Minibinder variants against methionine sulfoxide reductase MsrA

The binder covered a patch of peptide methionine sulfoxide reductase MsrA formed mostly by helices and loops, where tryptophan and tyrosine side chains lay among acidic ones.

Target sequence: MPLHPDHAPQGRDTPLPISGTHLVNGQAMQPPWPEGMEEIVLGLGCFWGAERLFWELPGVHVTAVGYAGGVTPNPTYEETCSGRTGHAEVVRVVFDPRRVDLETLLRVFWEAHDPTQGHRQGNDIGSQYRSIILTTTPGQREAAERSREAYGEALSRSGTGPVTTEIEPLEAFYYAEEYHQQYLAKNPGGYCGLKGTGVSCPIG

Starting binder, 83 residues: DEIEEEYRNFLKYLAEKMSSEYLINIFEDIYKLKKEGKLTKENLFELKKKYKEISGKNFYLLVGIVKNDEELYKELIEELKSR

The two are predicted to dock like this:
């Protein structure tokens, strides 16, 4: 989805301001992370439900919502909604691999959304809602690719597919606006569009 | 402040996409529910069905404004009406 550079919004040099502290668990929202933590960045539709999904998992240290996978630096929500930045809505998942393994995070990822919908997720239409895995190590990429193959086979047996999920190295993660961070903690009963396929992921 | 400006930018984008009148109607329907003590998941789900063009996410951003910051809602609704 990269756009011609002359047509992409310029963005800005500074991150959008956010609170330094996670509303749910009190952890620092910005690096450096405690020693031994890993990070993976995941897009699975609207990032409100995605963030809650992962902050609720034991072994996840902190989450943040943001924009990644495109070109515009430090974009705004409306710039991302225009489709001109190339970014997806994503959740940053910082986790302790001694307490939760990557395969568990990937299983949760696959089972929580429909990864066959291309440039939408449910009723949320646009490339910003695409399924995407952005990895921070070669090992994560290998695991993500194996998991995509495994889940794709499971979906095929159930008459669904093909999987459209992108897998790429993370280049940059840009924080979304503070009003998006921990949205479902701030707004209990708010919108969550996550709906899986009903197919169990056979990994881990 | 910066949070309010972020909401104004979002509303400008959305109004260009689907009209100020459409957003005003949504905002006012949400506010009516709030005033009646009826900002429930069920009522919001039914209200969203009435407004098919706005995405679920963007609809709930408007809900959040009305629910959490009535003064900002009043400023934003007046800005939309002046367009």
């Amino acid at each position: 989805m990269p756009l011609h550079p002359d047509h992409a919004p310029q963005g800005r040099d500074t991150p959008l301001p956010i609170s330094g502290t996670h509303l749910v668990n009190g952890q620092a929202m910005q690096p450096p992370w405690p020693e031994g933590m890993e990070e993976i960045v995941l897009g699975l539709g609207c990032f409100w439900g995605a963030e809650r999904l992962f902050w609720e998992l034991p072994g996840v240290h902190v989450t943040a919502v943001g924009y990644a996978g495109g070109v515009t630096p430090n974009p705004t929500y409306e710039e991302t909604c225009s489709g001109r930045t190339g970014h997806a809505e994503v959740v940053r998942v910082v986790f302790d691999p001694r307490r939760v393994d990557l395969e568990t995070l990937l299983r949760v990822f696959w089972e929580a959304h429909d990864p066959t919908q291309g440039h939408r997720q449910g009723n949320d239409i646009g490339s910003q809602y695409r399924s995407i895995i952005l990895t921070t190590t070669p090992g994560q990429r290998e695991a993500a690719e194996r998991s995509r193959e495994a889940y794709g086979e499971a979906l095929s047996r159930s008459g669904t597919g093909p999987v459209t999920t992108e897998i790429e190295p993370l280049e940059a993660f840009y924080y979304a606006e503070e009003y998006h961070q921990q949205y479902l903690a701030k707004n209990p009963g708010g919108y969550c569009g996550l709906k899986g396929t009903g197919v169990s992921c056979p990994i881990g | 402040d910066e949070i309010e400006e972020e909401y104004r930018n979002f509303l400008k984008y959305l109004a260009e996409k689907m009209s100020s009148e459409y957003l005003i109607n949504i905002f006012e329907d949400i506010y009516k529910l709030k005033k009646e003590g009826k900002l429930t998941k069920e009522n919001l789900f039914e209200l969203k069905k009435k407004y098919k063009e706005i995405s679920g996410k963007n609809f709930y951003l408007l809900v959040g404004i009305v629910k959490n910051d009535e003064e900002l809602y009043k400023e934003l609704i007046e800005e939309l009406k002046s367009r």

All structures and changes in binding were computed, and none was checked by experiment.

Helix 1 of the binder met the target through Glu2, Glu6, Tyr7, Phe10 and Tyr13, and helix 4 through Lys57, Asn58, Tyr60, Leu61 and Asn68. This design was the first running best. Each step mutated the running best, and only improvements were carried forward.

Step 1 paired Lys57→Gln with Tyr60→Trp, and predicted binding was about unchanged. Lys57 had lain among the target's Cys46, Phe47, Trp48, Tyr77, Tyr129 and Tyr191, forming a salt bridge with Glu89. Glutamine touched fewer rings but hydrogen-bonded to Tyr77, Glu89, Tyr129 and, through its backbone, Asp124, which may have compensated. Trp60 kept the tyrosine's contacts. Neither mutation was retained.

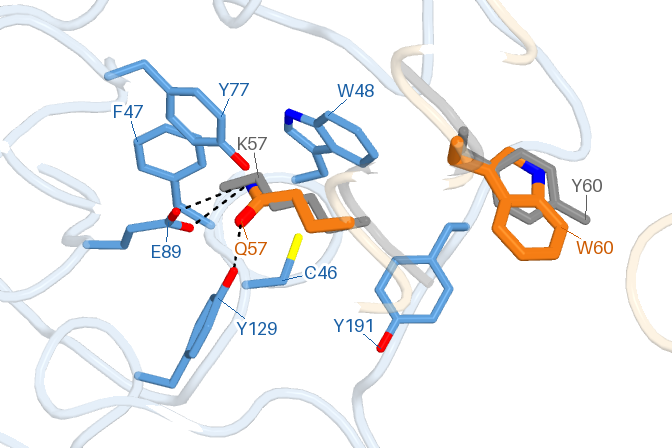
Lys57→Gln and Tyr60→Trp, with old side chains in gray, new ones in orange and target residues including Trp48, Glu89 and Tyr191 in blue. Only one of the repeated predictions is pictured each time, with dashes for its possible hydrogen bonds; some don't hold up in repeat predictions, and the text doesn't count them.

Step 2, Leu61→Arg, was predicted to bind far more weakly. Leucine had nestled against the target's Trp48, Tyr77, Tyr179 and His180. The variant could not be placed reliably, but a long, charged side chain probably suited this aromatic hollow poorly.

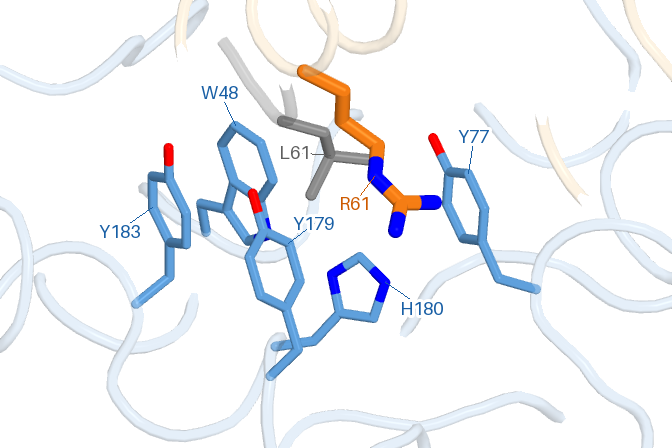
Leu61→Arg beside target Trp48, Tyr77, Tyr179 and His180.

Step 3 combined Glu6→Tyr and Lys57→Asn, and predicted binding fell sharply. Glu6 had rested against target Glu177, and no dependable model showed where the new residues lay. Asparagine may have been too short to reach target Glu89, though either mutation could have caused the loss.

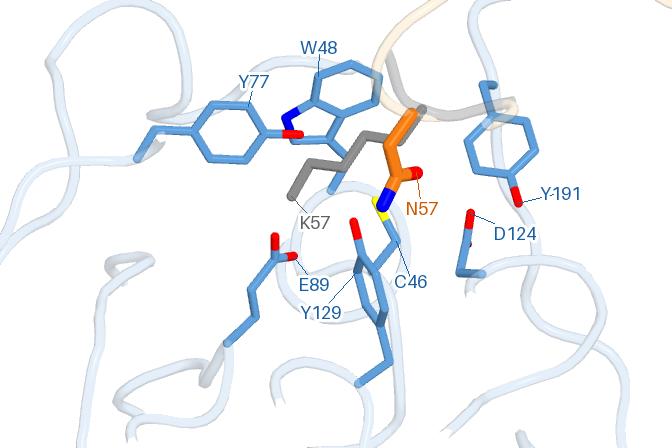
Lys57→Asn, overlaid on the earlier design's pose, with target Trp48, Tyr77 and Glu89.

In step 4, Lys57→Glu with Asn68→Gly gave a design predicted to bind more weakly. Its position on the target was uncertain. The mutations put a like charge in place of target Glu89's salt-bridge partner and removed the side chain that had hydrogen-bonded to target Asn187. Both were plausible costs.

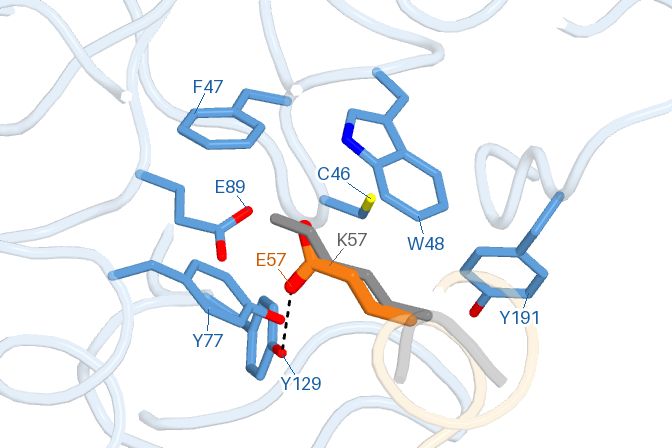
Lys57→Glu among target Trp48, Tyr77, Glu89 and Tyr129.

Step 5 made Glu6→Phe and Phe10→Gln, which together weakened predicted binding. No trustworthy arrangement of the complex emerged. Losing the Phe10 ring that had leaned on target Tyr77 may have mattered, but its effect could not be separated from the change at position 6.

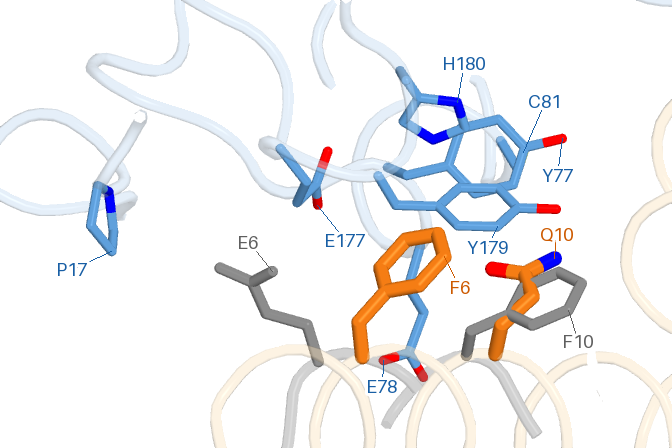
Glu6→Phe and Phe10→Gln near target Tyr77, Glu177 and Tyr179.

Step 6 tested Phe10→Gly alone, and the variant was predicted to bind much more weakly. Its binding geometry was unresolved. Glycine offered no side chain to cover target Tyr77 and may also have loosened helix 1.

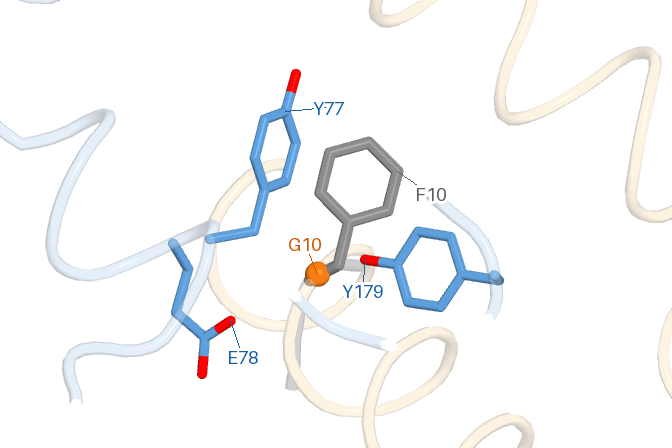
Phe10→Gly, overlaid on the earlier design's pose, with target Tyr77, Glu78 and Tyr179.

With Asn9→Arg in helix 1, step 7 was predicted to bind far more tightly. Asparagine had only grazed target Glu78, whereas arginine lay against Thr76 and Glu78 and formed a salt bridge with the latter. Its reach and positive charge appeared to suit this acidic spot. Although binder Lys57 lost contact with target Phe47, the variant became the running best.

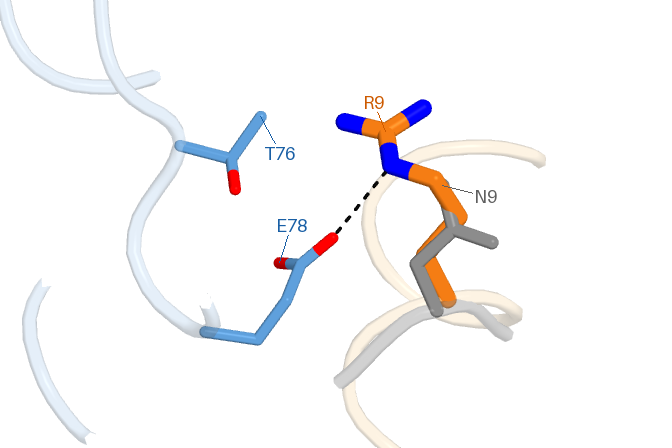
Asn9→Arg beside target Thr76 and Glu78.

Step 8 introduced Tyr60→Leu and was predicted to bind more weakly than the Arg9 design. Tyr60 had touched the target loop at Gly190 and Tyr191 while its backbone hydrogen-bonded to target Tyr183. Leucine touched Trp48 and Tyr191 but lost that bond and the Gly190 contact, and binder Lys57 slipped off Tyr191. A poorer fit along the loop seemed the likely cause.

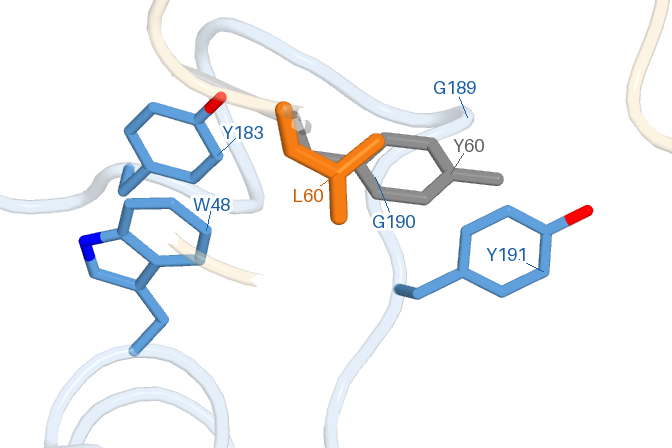
Tyr60→Leu with target Trp48, Tyr183, Gly190 and Tyr191.

Step 9 tried Lys57→Gln by itself, leaving predicted binding much as it was. The salt bridge again gave way to hydrogen bonds with target Tyr77, Glu89 and Tyr129, and the backbones of binder Gly56 and Gln57 bonded to target Asp124. The exchange looked roughly even, and lysine stayed.

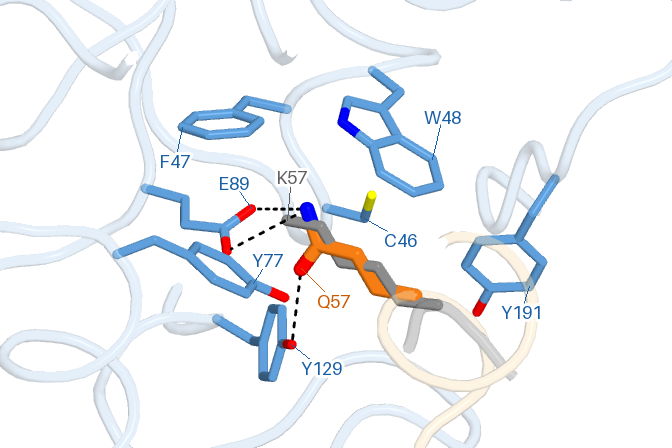
Lys57→Gln near target Tyr77, Glu89 and Tyr129.

Step 10 joined Tyr60→Ile to Asn68→Leu, and the pair lowered predicted affinity. Isoleucine lost the same contacts as leucine in step 8, and binder Lys57 again parted from target Tyr191. Leu68 only brushed target Lys186 and Asn187, without the former hydrogen bond. Either site could have contributed.

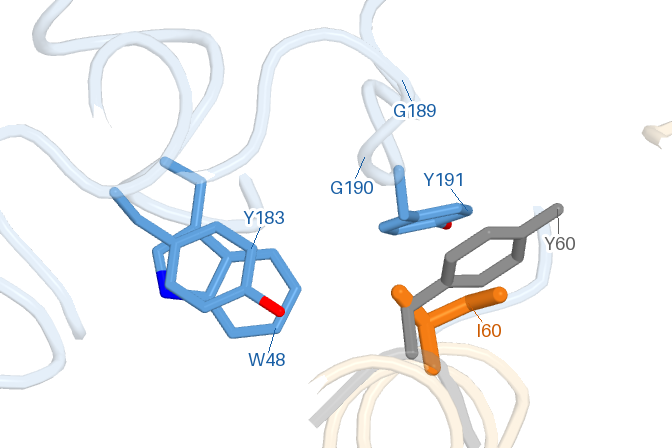
Tyr60→Ile with target Trp48, Tyr183, Gly190 and Tyr191.

In step 11, the variant carrying Glu4→Lys and Leu61→Ile was predicted to bind more tightly. Position 4 in helix 1 had no lasting target contact before or after. Ile61 stayed against target Trp48, Tyr77 and Tyr179 but no longer touched His180, so the contacts did not explain the gain. The branched shape may have fitted better, or the added positive charge may have favored an acidic target. Both mutations entered the running best.

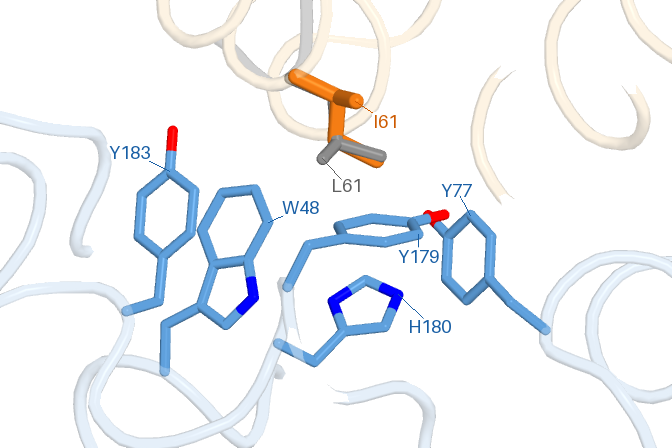
Leu61→Ile among target Trp48, Tyr77, Tyr179 and His180.

Step 12, Glu6→His, brought a large drop in predicted binding. Histidine touched target Glu177 and Tyr179 just as glutamate had, and the contacts left the loss unexplained.

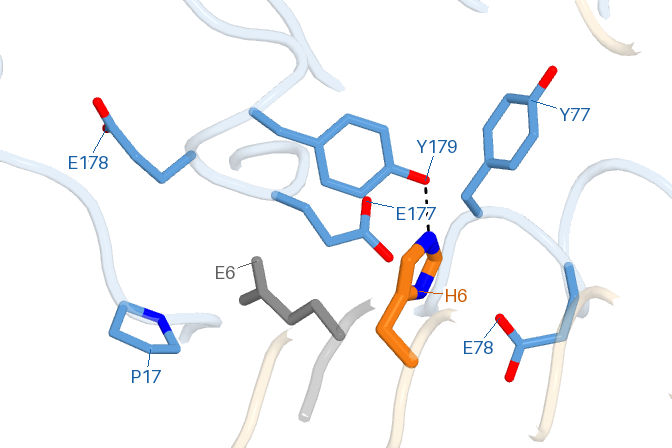
Glu6→His near target Pro17, Glu177 and Tyr179.

Step 13 made Tyr60→Asn and was predicted to bind more tightly. Asparagine preserved the contacts with target Trp48, Gly190 and Tyr191 and the backbone bond to Tyr183. Its side chain also settled against Tyr183 and hydrogen-bonded to both that residue and the backbone of Tyr191. The small amide apparently satisfied polar groups that leucine and isoleucine could not. Asn60 was carried forward.

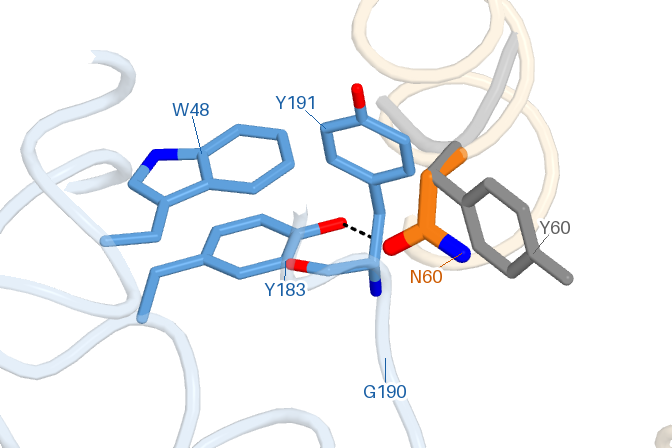
Tyr60→Asn with target Trp48, Tyr183, Gly190 and Tyr191.

After Glu6→Met in step 14, the binder was predicted to bind more weakly. Methionine kept the contacts with target Glu177 and Tyr179 and added Pro17, so lost packing was not the evident cause. Together with step 12, this suggested that glutamate offered something the contacts did not reveal.

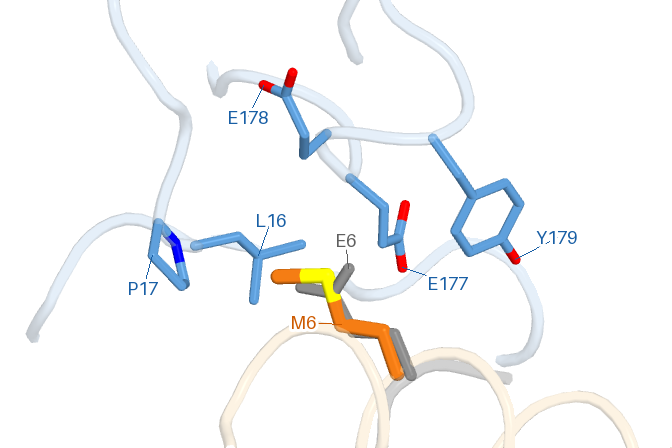
Glu6→Met beside target Pro17, Glu177 and Tyr179.

Step 15 applied Lys57→Gln to the running best, which now carried Lys4, Arg9, Asn60 and Ile61, and the result was predicted to bind far more weakly. Glutamine again traded the salt bridge for hydrogen bonds to target Tyr77, Glu89 and Tyr129, but the backbone bond to Asp124 seen in steps 1 and 9 was absent. Binder Asn60 also stopped packing against target Tyr183, while binder Asn58 gained packing with target Tyr77. The missing contacts may explain why a previously neutral mutation became costly with new neighbors.

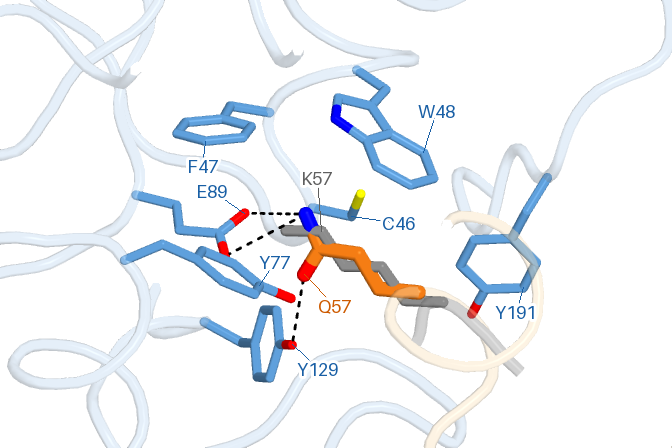
Lys57→Gln among target Trp48, Tyr77, Glu89 and Tyr191.

Step 16 combined Glu6→Arg with Asn68→Tyr, and predicted binding was much weaker. The mutations replaced the glutamate lying against target Glu177 and Tyr179 and the amide bonded to target Asn187. With no reliable model of the complex, the loss could not be assigned to either one.

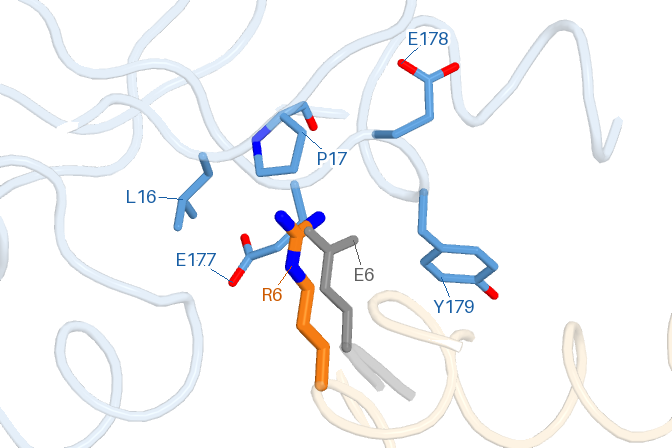
Glu6→Arg near target Pro17, Glu177 and Tyr179.

The best design overall came from step 13 and carried Glu4→Lys, Asn9→Arg, Tyr60→Asn and Leu61→Ile. It was predicted to bind far more tightly than the start, through a confidently modelled interface in which Arg9 formed salt bridges with both Glu78 and Glu177 of the target.

Final binder: DEIKEEYRRFLKYLAEKMSSEYLINIFEDIYKLKKEGKLTKENLFELKKKYKEISGKNFNILVGIVKNDEELYKELIEELKSR

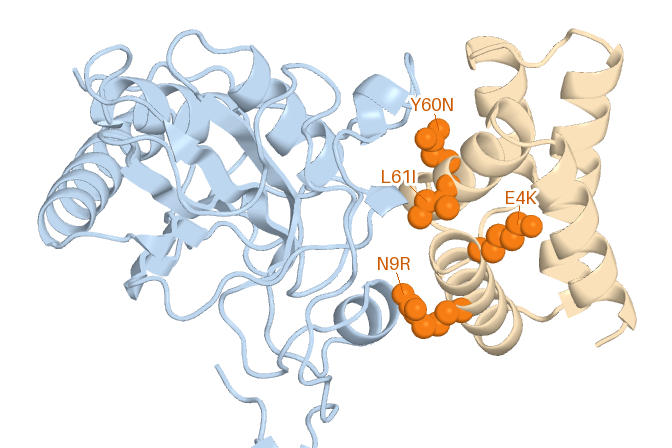
The final complex, with the target in pale blue, the binder in pale orange and side chains that differ from the start as orange spheres.

On binder helix 1, the predictions favored a long, positive arginine at position 9 facing the target's acidic residues, and phenylalanine at 10 against target Tyr77. They also preferred glutamate at 6 to histidine or methionine, for reasons that remained unclear. On helix 4 they favored lysine at 57 reaching target Glu89, a small hydrogen-bonding asparagine at 60 beside target Tyr183 and Tyr191, and a branched hydrophobic residue at 61 against target Trp48, Tyr77 and Tyr179. Isoleucine at 61 was tested only together with Lys4, and Asn68 was never changed alone, so their separate contributions stayed open.

The predictions argued against arginine at 61, glycine at 10 and aliphatic side chains at 60. They tolerated glutamine at 57 only in the earlier designs, which made lysine the safer choice there.